# A nanobody against the quinol monooxygenase YgiN

The target is the quinol monooxygenase YgiN from Eubacteriales: MIIDLIKFTAKTDCIDSAIRAMKTQTAQNRRDEGCLMSHVFQSGRNPAELYMLLGWENREALEKHLAAPHDAEFRADMDDKIAGPPEFFDWTQLV

The starting nanobody, numbered sequentially along its chain: EVQLVESGGGLVQAGGSLRLSCVASGIDQISEVMAWYRQPPGNERDWVATIAGSVTKYADSVKGRFTVSRDNAKNTLYLQMNSLEPEDTATYYCWDLIRFIWGQGTLVTVSS

Structure prediction before any mutation:
């Protein structure tokens, strides 16, 4: 399983709209072929810090998702809601 | 500092072809996920194409006419545009979908 973890730091006045966009994207992600999980989290210490955790069956599934029109639309929608570039994390599942 | 600079726009007759380039500077390699967008005069920015690794996807309006490609050695993204129509008139932007960086745009005008 390929893990994709992305941190979005929302602008203070865009937190609710960013959450709504990420919830919509989660539903779309779960319909993508080879999607094993898609979850959205909010930091308990900083409500502007939002995380999307994705799991993909293989690299081909991940690449098809990254090329998908709905993912491009989501990223464009998020662009004016975040305070800076998203942060991605290159993780390996150990257990 | 990472910058994206588009080039290759201009005035072209309907049915003609153009090749757009997007050159990245300030990084060793362009992101694995890159896209082209366009903004027609007086309209919103529309998605055109995305390349993710070896996978490419296109908007229905350009499928079969446009081809996205990359040259990682030159840090360059390309958009080959064939069979151009007046409706393709727009400012074309490249976008790094990982870094959330837009280029400044290149104008394409297709005359009838």
């Amino acid at each position: 399983m390929i893990i994709d973890l992305i941190k979005f730091t929302a602008k203070t006045d865009c937190i609710d709209s960013a959450i709504r966009a990420m919830k919509t994207q989660t539903a779309q992600n779960r319909r993508d072929e080879g999607c094993l999980m898609s979850h959205v989290f909010q930091s308990g210490r900083n409500p502007a810090e939002l995380y999307m955790l994705l799991g993909w069956e293989n690299r081909e599934a991940l690449e098809k998702h990254l090329a998908a029109p709905h993912d491009a639309e989501f990223r464009a929608d998020m662009d004016d809601k975040i305070a800076g570039p998203p942060e991605f994390f290159d993780w390996t599942q150990l257990v | 500092e990472v910058q994206l600079v588009e080039s290759g726009g201009g005035l072209v007759q309907a049915g003609g072809s153009l090749r757009l380039s997007c050159v990245a500077s300030g990084i060793d390699q362009i992101s694995e996920v890159m896209a082209w967008y366009r903004q027609p005069p007086g309209n919103e920015r529309d998605w055109v194409a995305t390349i993710a690794g070896s996978v490419t996807k296109y908007a229905d309006s350009v499928k079969g006419r446009f081809t996205v490609s990359r040259d990682n050695a030159k840090n360059t993204l390309y958009l080959q545009m064939n069979s151009l129509e007046p409706e393709d008139t727009a400012t074309y932007y490249c976008w790094d979908l990982i870094r959330f960086i837009w280029g400044q745009g290149t104008l394409v005008t297709v005359s009838s």

All structures and binding effects here are computed rather than measured, and may be mistaken.

## 1. Position 100

With tryptophan in place of Phe100, in the nanobody's CDR3, the modelled interface improves. Phenylalanine lies against the target's Arg75, Met78, Asp79, Ile82 and Pro86. Tryptophan gives up Met78, reaches Pro85 and forms a hydrogen bond to Asp79. Its indole ring offers both a broad nonpolar face and an NH donor, which probably suits a site where hydrophobic residues adjoin a carboxylate. This variant becomes the parent.

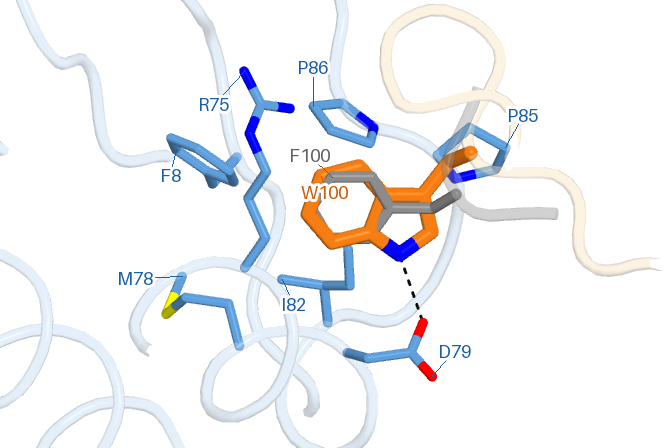
Tryptophan (orange) in place of Phe100 (gray), with target residues in blue, including Arg75, Asp79, Ile82 and Pro86. These views use one predicted model apiece and draw its polar contacts as dashes; only those that persist from model to model count as bonds in the text.

## 2. Position 97

Aspartate in place of Leu97, also in CDR3, comes out far behind in the prediction. Leucine rests against the target's Arg75 and hydrogen-bonds to it through the backbone. Aspartate trades that bond for a salt bridge, but also sits near the target's negatively charged Asp71. The binder's Trp95 and Trp100 both lose packing against Asp79. Repulsion and the cost of desolvating a charge may outweigh the new ion pair.

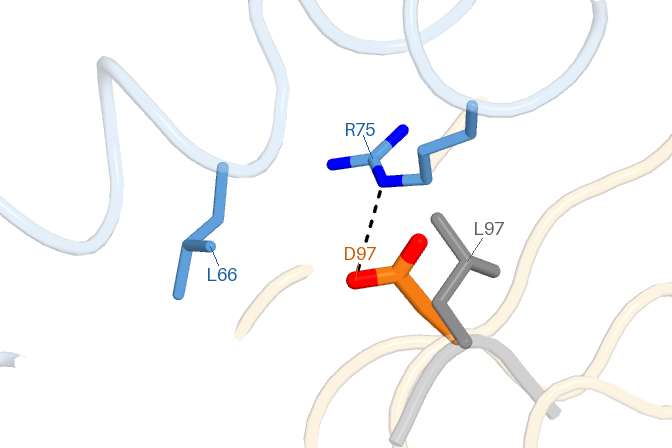
Aspartate in place of Leu97, with the target's Leu66 and Arg75.

## 3. Positions 52 and 54

The variant with glycine in place of Ala52 and tyrosine in place of Ser54, both in CDR2, falls behind in the prediction. Tyrosine meets the target's Arg59, Glu60 and Glu63, where serine only grazes Glu63, and new backbone hydrogen bonds reach that glutamate. Glycine, however, loses alanine's hold on Leu66, and the binder's Tyr37 loses its hydrogen bond to the target's Ala72 backbone. The two mutations' effects cannot be separated.

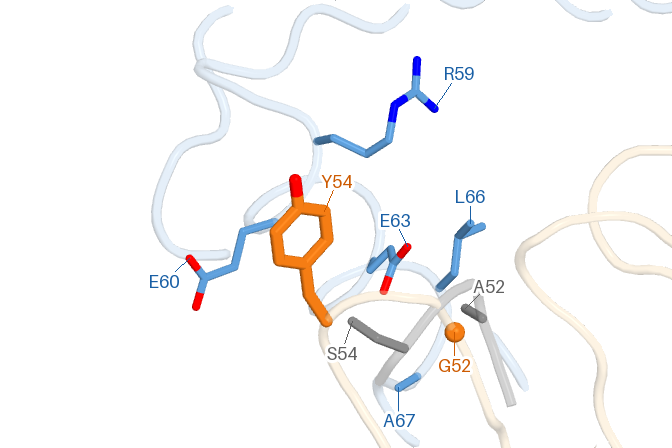
Glycine in place of Ala52 and tyrosine in place of Ser54, with the target's Arg59, Glu60, Glu63, Leu66 and Ala67.

## 4. Positions 54 and 95

Given isoleucine in place of Ser54 and asparagine in place of Trp95, the modelled interface deteriorates sharply, and no reliable binding arrangement emerges. In the parent, Ser54 is peripheral, while Trp95 of CDR3 covers the target's Arg75, Ala76 and Asp79 along a helix. Losing that large ring is a plausible cause, although the isoleucine may contribute.

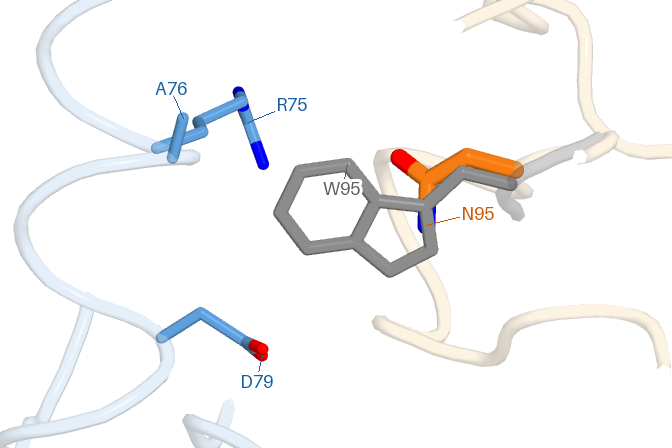
Asparagine in place of Trp95, with the target's Arg75, Ala76 and Asp79.

## 5. Position 57

Arginine in place of Lys57, in CDR2, leaves the prediction essentially level. Both side chains lean against the target's Ala67, and both carry a positive charge on a long, flexible stem, so they seem to do the same job. The parent keeps its lysine.

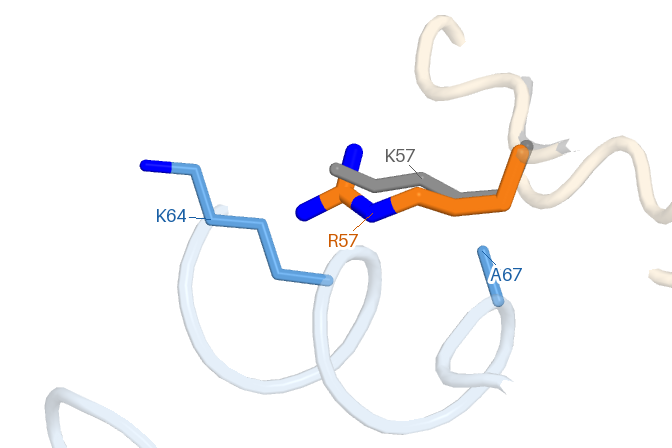
Arginine in place of Lys57, with the target's Lys64 and Ala67.

## 6. Position 50

Methionine in place of Thr50, in CDR2, puts the variant far behind in the prediction, without a dependable placement on the target. The parent's threonine sits against the target's Ala67. Because alanine projects so little from its helix, the surfaces probably approach too closely here to admit a long side chain.

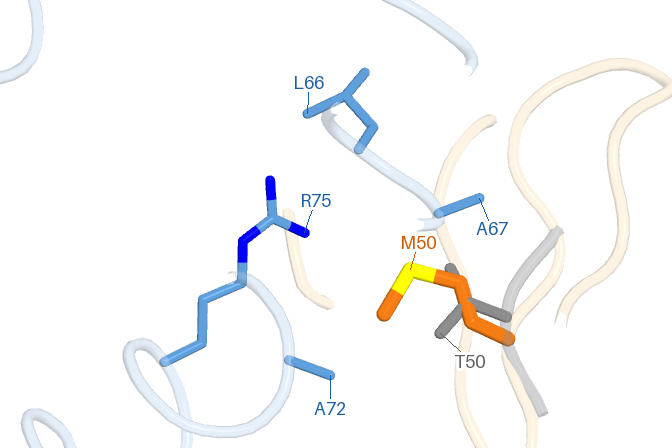
Methionine in place of Thr50, with the target's Leu66, Ala67, Ala72 and Arg75.

## 7. Positions 50 and 100

With leucine in place of Thr50 and phenylalanine in place of Trp100, the modelled interface deteriorates severely, and the docking becomes uncertain. Leucine adds bulk opposite the target's Ala67, while phenylalanine removes the donor for Asp79. Either could do harm, and this variant cannot apportion the loss.

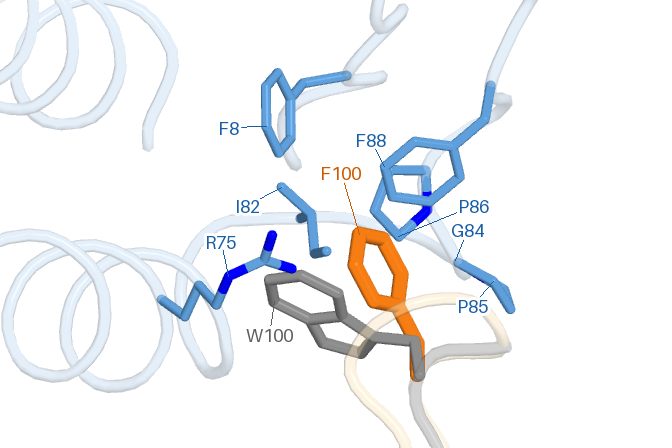
Phenylalanine in place of Trp100, laid onto the parent's pose, with target residues including Arg75, Ile82, Pro85 and Pro86.

## 8. Position 50

Isoleucine in place of Thr50 comes out behind in the prediction. It keeps the contact with the target's Ala67 and extends to Ala72. Isoleucine shares threonine's branched shape, which may explain why it is tolerated better than methionine, but it is larger and lacks the hydroxyl. The added contact does not amount to a better fit.

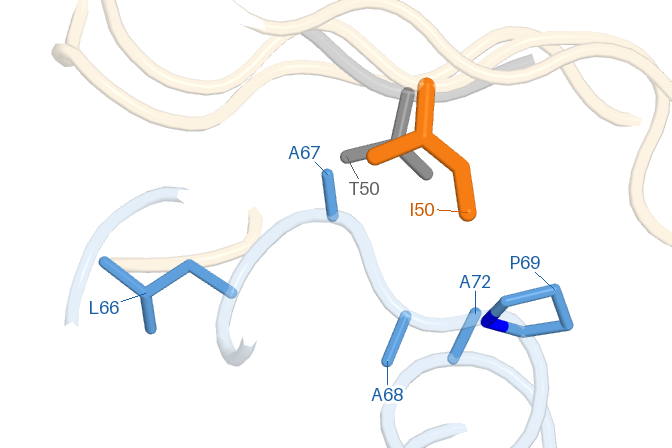
Isoleucine in place of Thr50, with the target's Leu66 to Pro69 and Ala72.

## 9. Position 55

The modelled interface deteriorates with methionine in place of Val55, in CDR2. Valine touches the target's Glu63 and Lys64, whereas methionine shifts along the helix to Lys64 and Ala67. A compact side chain may sit better on this surface than a flexible one, though the contacts alone do not settle the matter.

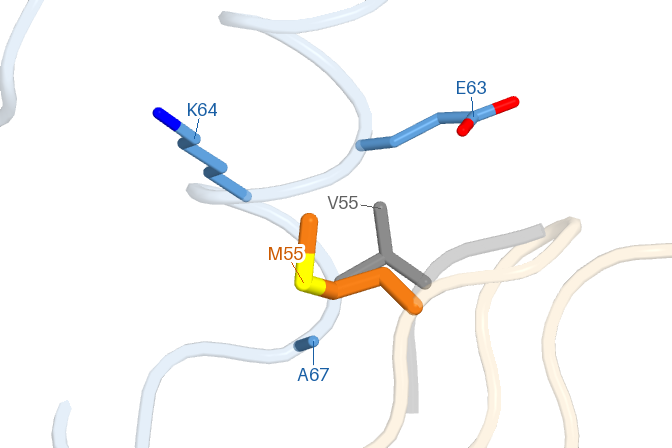
Methionine in place of Val55, with the target's Glu63, Lys64 and Ala67.

## 10. Position 98

Leucine in place of Ile98, in CDR3, comes out ahead in the prediction. Both isomers contact Phe88 on a target strand, so the difference appears in their neighbours. The binder's Leu97 now reaches Phe88 too, and Trp100 gains the target's Phe8 and Phe88. Meanwhile, Trp95 slips off Ala76 and Asp79, and Leu97 loses its backbone bond to Arg75. Moving the side-chain branch outward may let the loop settle against the aromatic patch. This variant is the new parent.

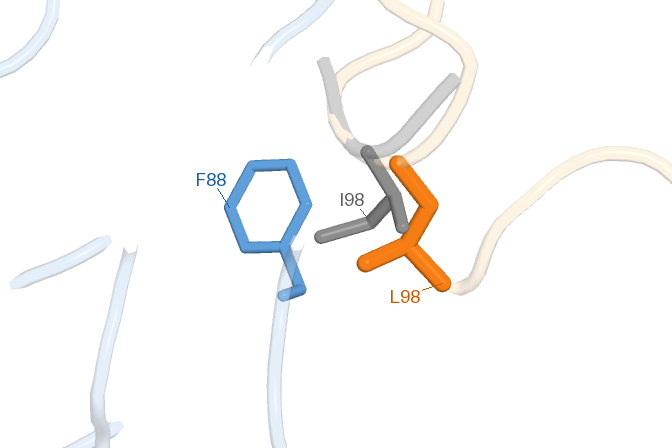
Leucine in place of Ile98, with the target's Phe88.

## 11. Position 100

When phenylalanine stands in place of Trp100, the modelled interface deteriorates greatly. The smaller ring picks up the target's Met78 and lies against Asp79, but forfeits the hydrogen bond to it, along with Phe8, Pro85 and Phe88. The binder's Leu97 also leaves Phe88. This single mutation supports the inference that tryptophan's size and donor matter here.

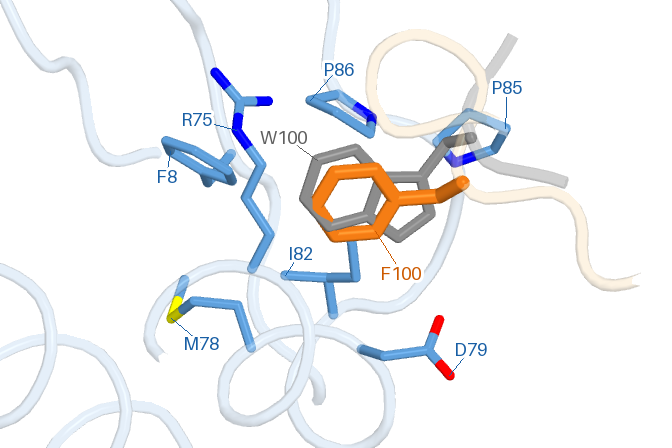
Phenylalanine in place of Trp100, with target residues including Phe8, Met78, Asp79 and Pro85.

## 12. Position 50

Glycine in place of Thr50 leaves the variant behind in the prediction. Without a side chain, the position loses the target's Ala67, and the binder's Trp100 drifts from Phe8 toward Asp79. Since larger residues also fare worse, threonine seems about the size this space calls for.

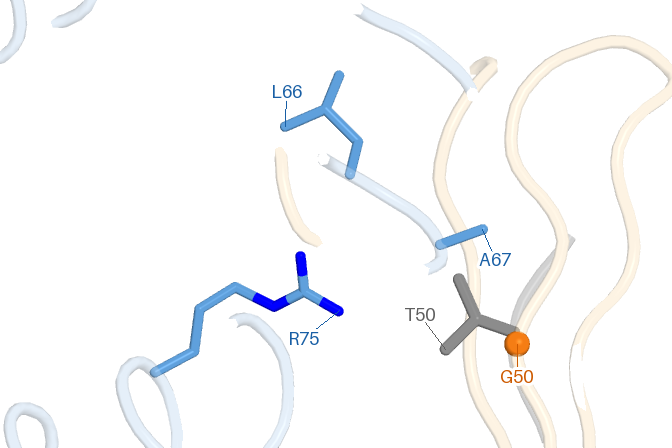
Glycine in place of Thr50, with the target's Leu66, Ala67 and Arg75.

## 13. Position 53

With histidine in place of Gly53, in CDR2, the modelled interface deteriorates. Histidine lies against the target's Glu63, which glycine only brushes, but the binder's Ala52 loses that same glutamate and Trp100 loses Phe8. Glycine may allow a loop shape that a bulky side chain disturbs.

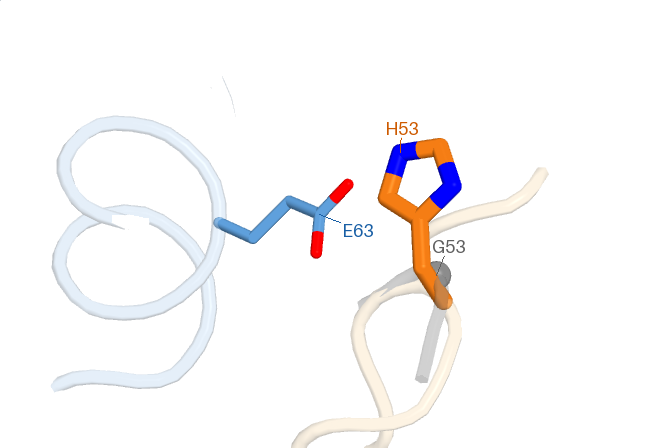
Histidine in place of Gly53, with the target's Glu63.

## 14. Position 57

Isoleucine in place of Lys57 falls far behind in the prediction, which finds no convincing complex. The parent's contact with the target's Ala67 does not explain so large a loss. As arginine is tolerated, length, flexibility or positive charge may be what counts.

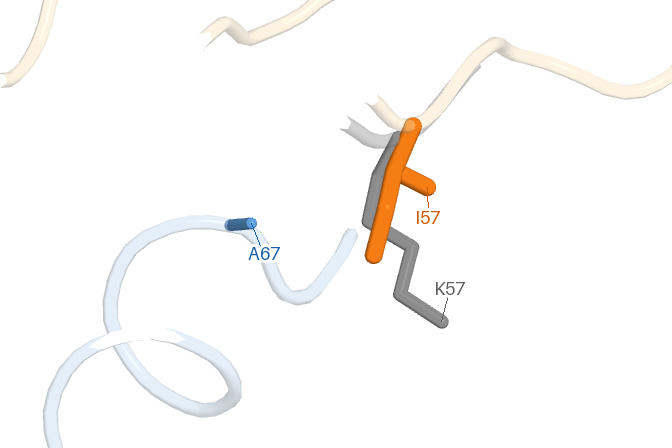
Isoleucine in place of Lys57, with the target's Ala67.

## 15. Position 33

Asparagine in place of Val33, in CDR1, makes no clear difference to the prediction. Either residue touches the target's Leu66, so this contact apparently tolerates polarity. In CDR3, Leu97 and Trp100 trade contacts around the target's Phe88 for others along the helix from Arg75 to Asp79, perhaps an even exchange. Valine stays.

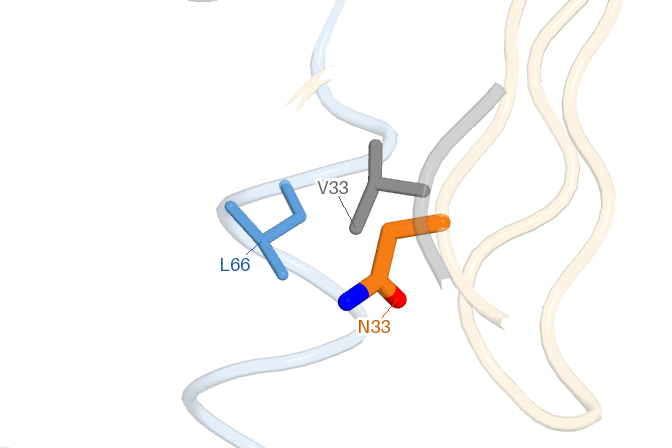
Asparagine in place of Val33, with the target's Leu66.

## 16. Position 35

The variant with asparagine in place of Ala35, in CDR1, comes out behind in the prediction. Alanine just reaches the target's Arg75, while asparagine finds no lasting partner. The binder's Tyr37 and Trp100 actually gain packing, so the contacts leave the decline unexplained. A poorly satisfied amide is one possibility.

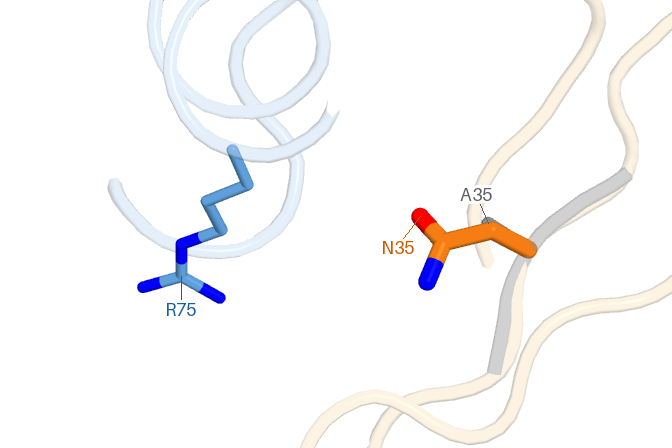
Asparagine in place of Ala35, with the target's Arg75.

## 17. Positions 97 and 98

With isoleucine in place of Leu97 and phenylalanine in place of Leu98, the modelled interface improves. Isoleucine keeps the target's Arg75 but releases Phe88, which now meets an aromatic partner at position 98. Although Trp100 loses the target's Phe8, the binder's Tyr37 and Trp95 gain Ala76, and Val55 gains Ala67. The pair may let CDR3 engage Phe88 while the nanobody sits closer to the helices, but neither mutation can be credited alone. Both pass into the parent.

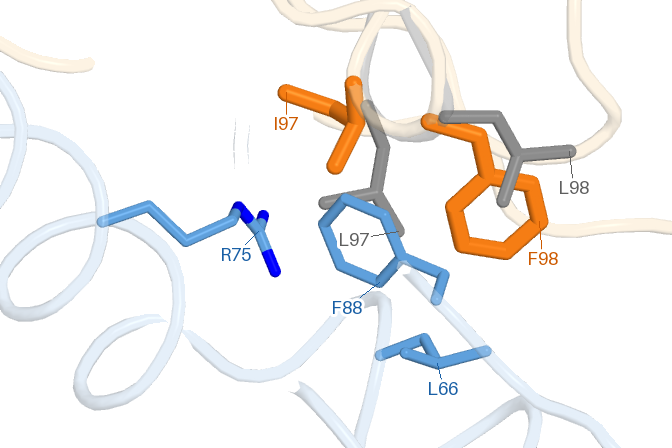
Isoleucine in place of Leu97 and phenylalanine in place of Leu98, with the target's Leu66, Arg75 and Phe88.

## 18. Positions 55 and 100

Threonine in place of Val55, together with phenylalanine in place of Trp100, comes out far behind in the prediction and yields no trustworthy docking. Threonine puts a hydroxyl where valine meets the target's Glu63, Lys64 and Ala67, and phenylalanine cannot donate a hydrogen bond to Asp79. Variant 11 suggests that losing tryptophan could suffice, leaving threonine's effect unknown.

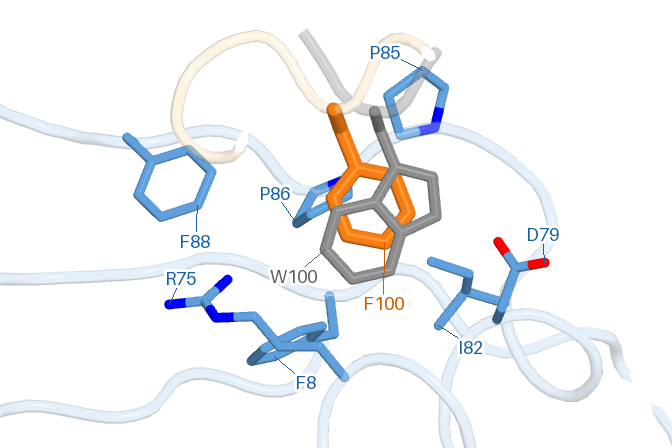
Phenylalanine in place of Trp100, with target residues including Asp79, Ile82, Pro85, Pro86 and Phe88.

## What the target asks of a binder

The best design is variant 17, which carries Ile97, Phe98 and Trp100. Its interface is modelled with confidence, and it stands far ahead of the starting nanobody in the prediction.

Its sequence: EVQLVESGGGLVQAGGSLRLSCVASGIDQISEVMAWYRQPPGNERDWVATIAGSVTKYADSVKGRFTVSRDNAKNTLYLQMNSLEPEDTATYYCWDIFRWIWGQGTLVTVSS

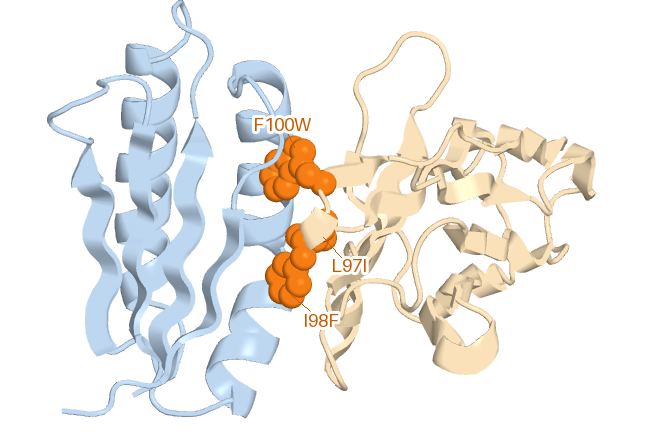
The final complex, with the target pale blue, the nanobody pale orange and the side chains that differ from the start as orange spheres.

The predictions favor a large, mainly hydrophobic CDR3 surface. The clearest preference is for tryptophan at binder position 100, hydrogen-bonding to the target's Asp79 while covering Arg75, Ile82, Pro85, Pro86 and Phe88. Beside it, the favored pairing is isoleucine at 97 against Arg75 and phenylalanine at 98 against Phe88. The binder's Trp95 lies along the neighbouring helix, supported by framework residues that are never varied: Tyr37 bonds to the target's Ala72 backbone, Trp47 covers Pro69 and Ala72, and Trp102 bonds to Asp79.

Opposite the target's Glu63 to Ala67, the predictions favor compact CDR2 residues, namely Thr50, Ala52, Gly53 and Val55, with lysine or arginine at 57. Binder position 33 accepts valine or asparagine against Leu66.

They disfavor enlarging or removing the side chain at 50, adding bulk at 53 or 55, and placing asparagine at 35, isoleucine at 57 or phenylalanine at 100. Aspartate at 97 is also one to avoid: its salt bridge to the target's Arg75 comes with a like charge nearby, and the modelled interface is much poorer overall.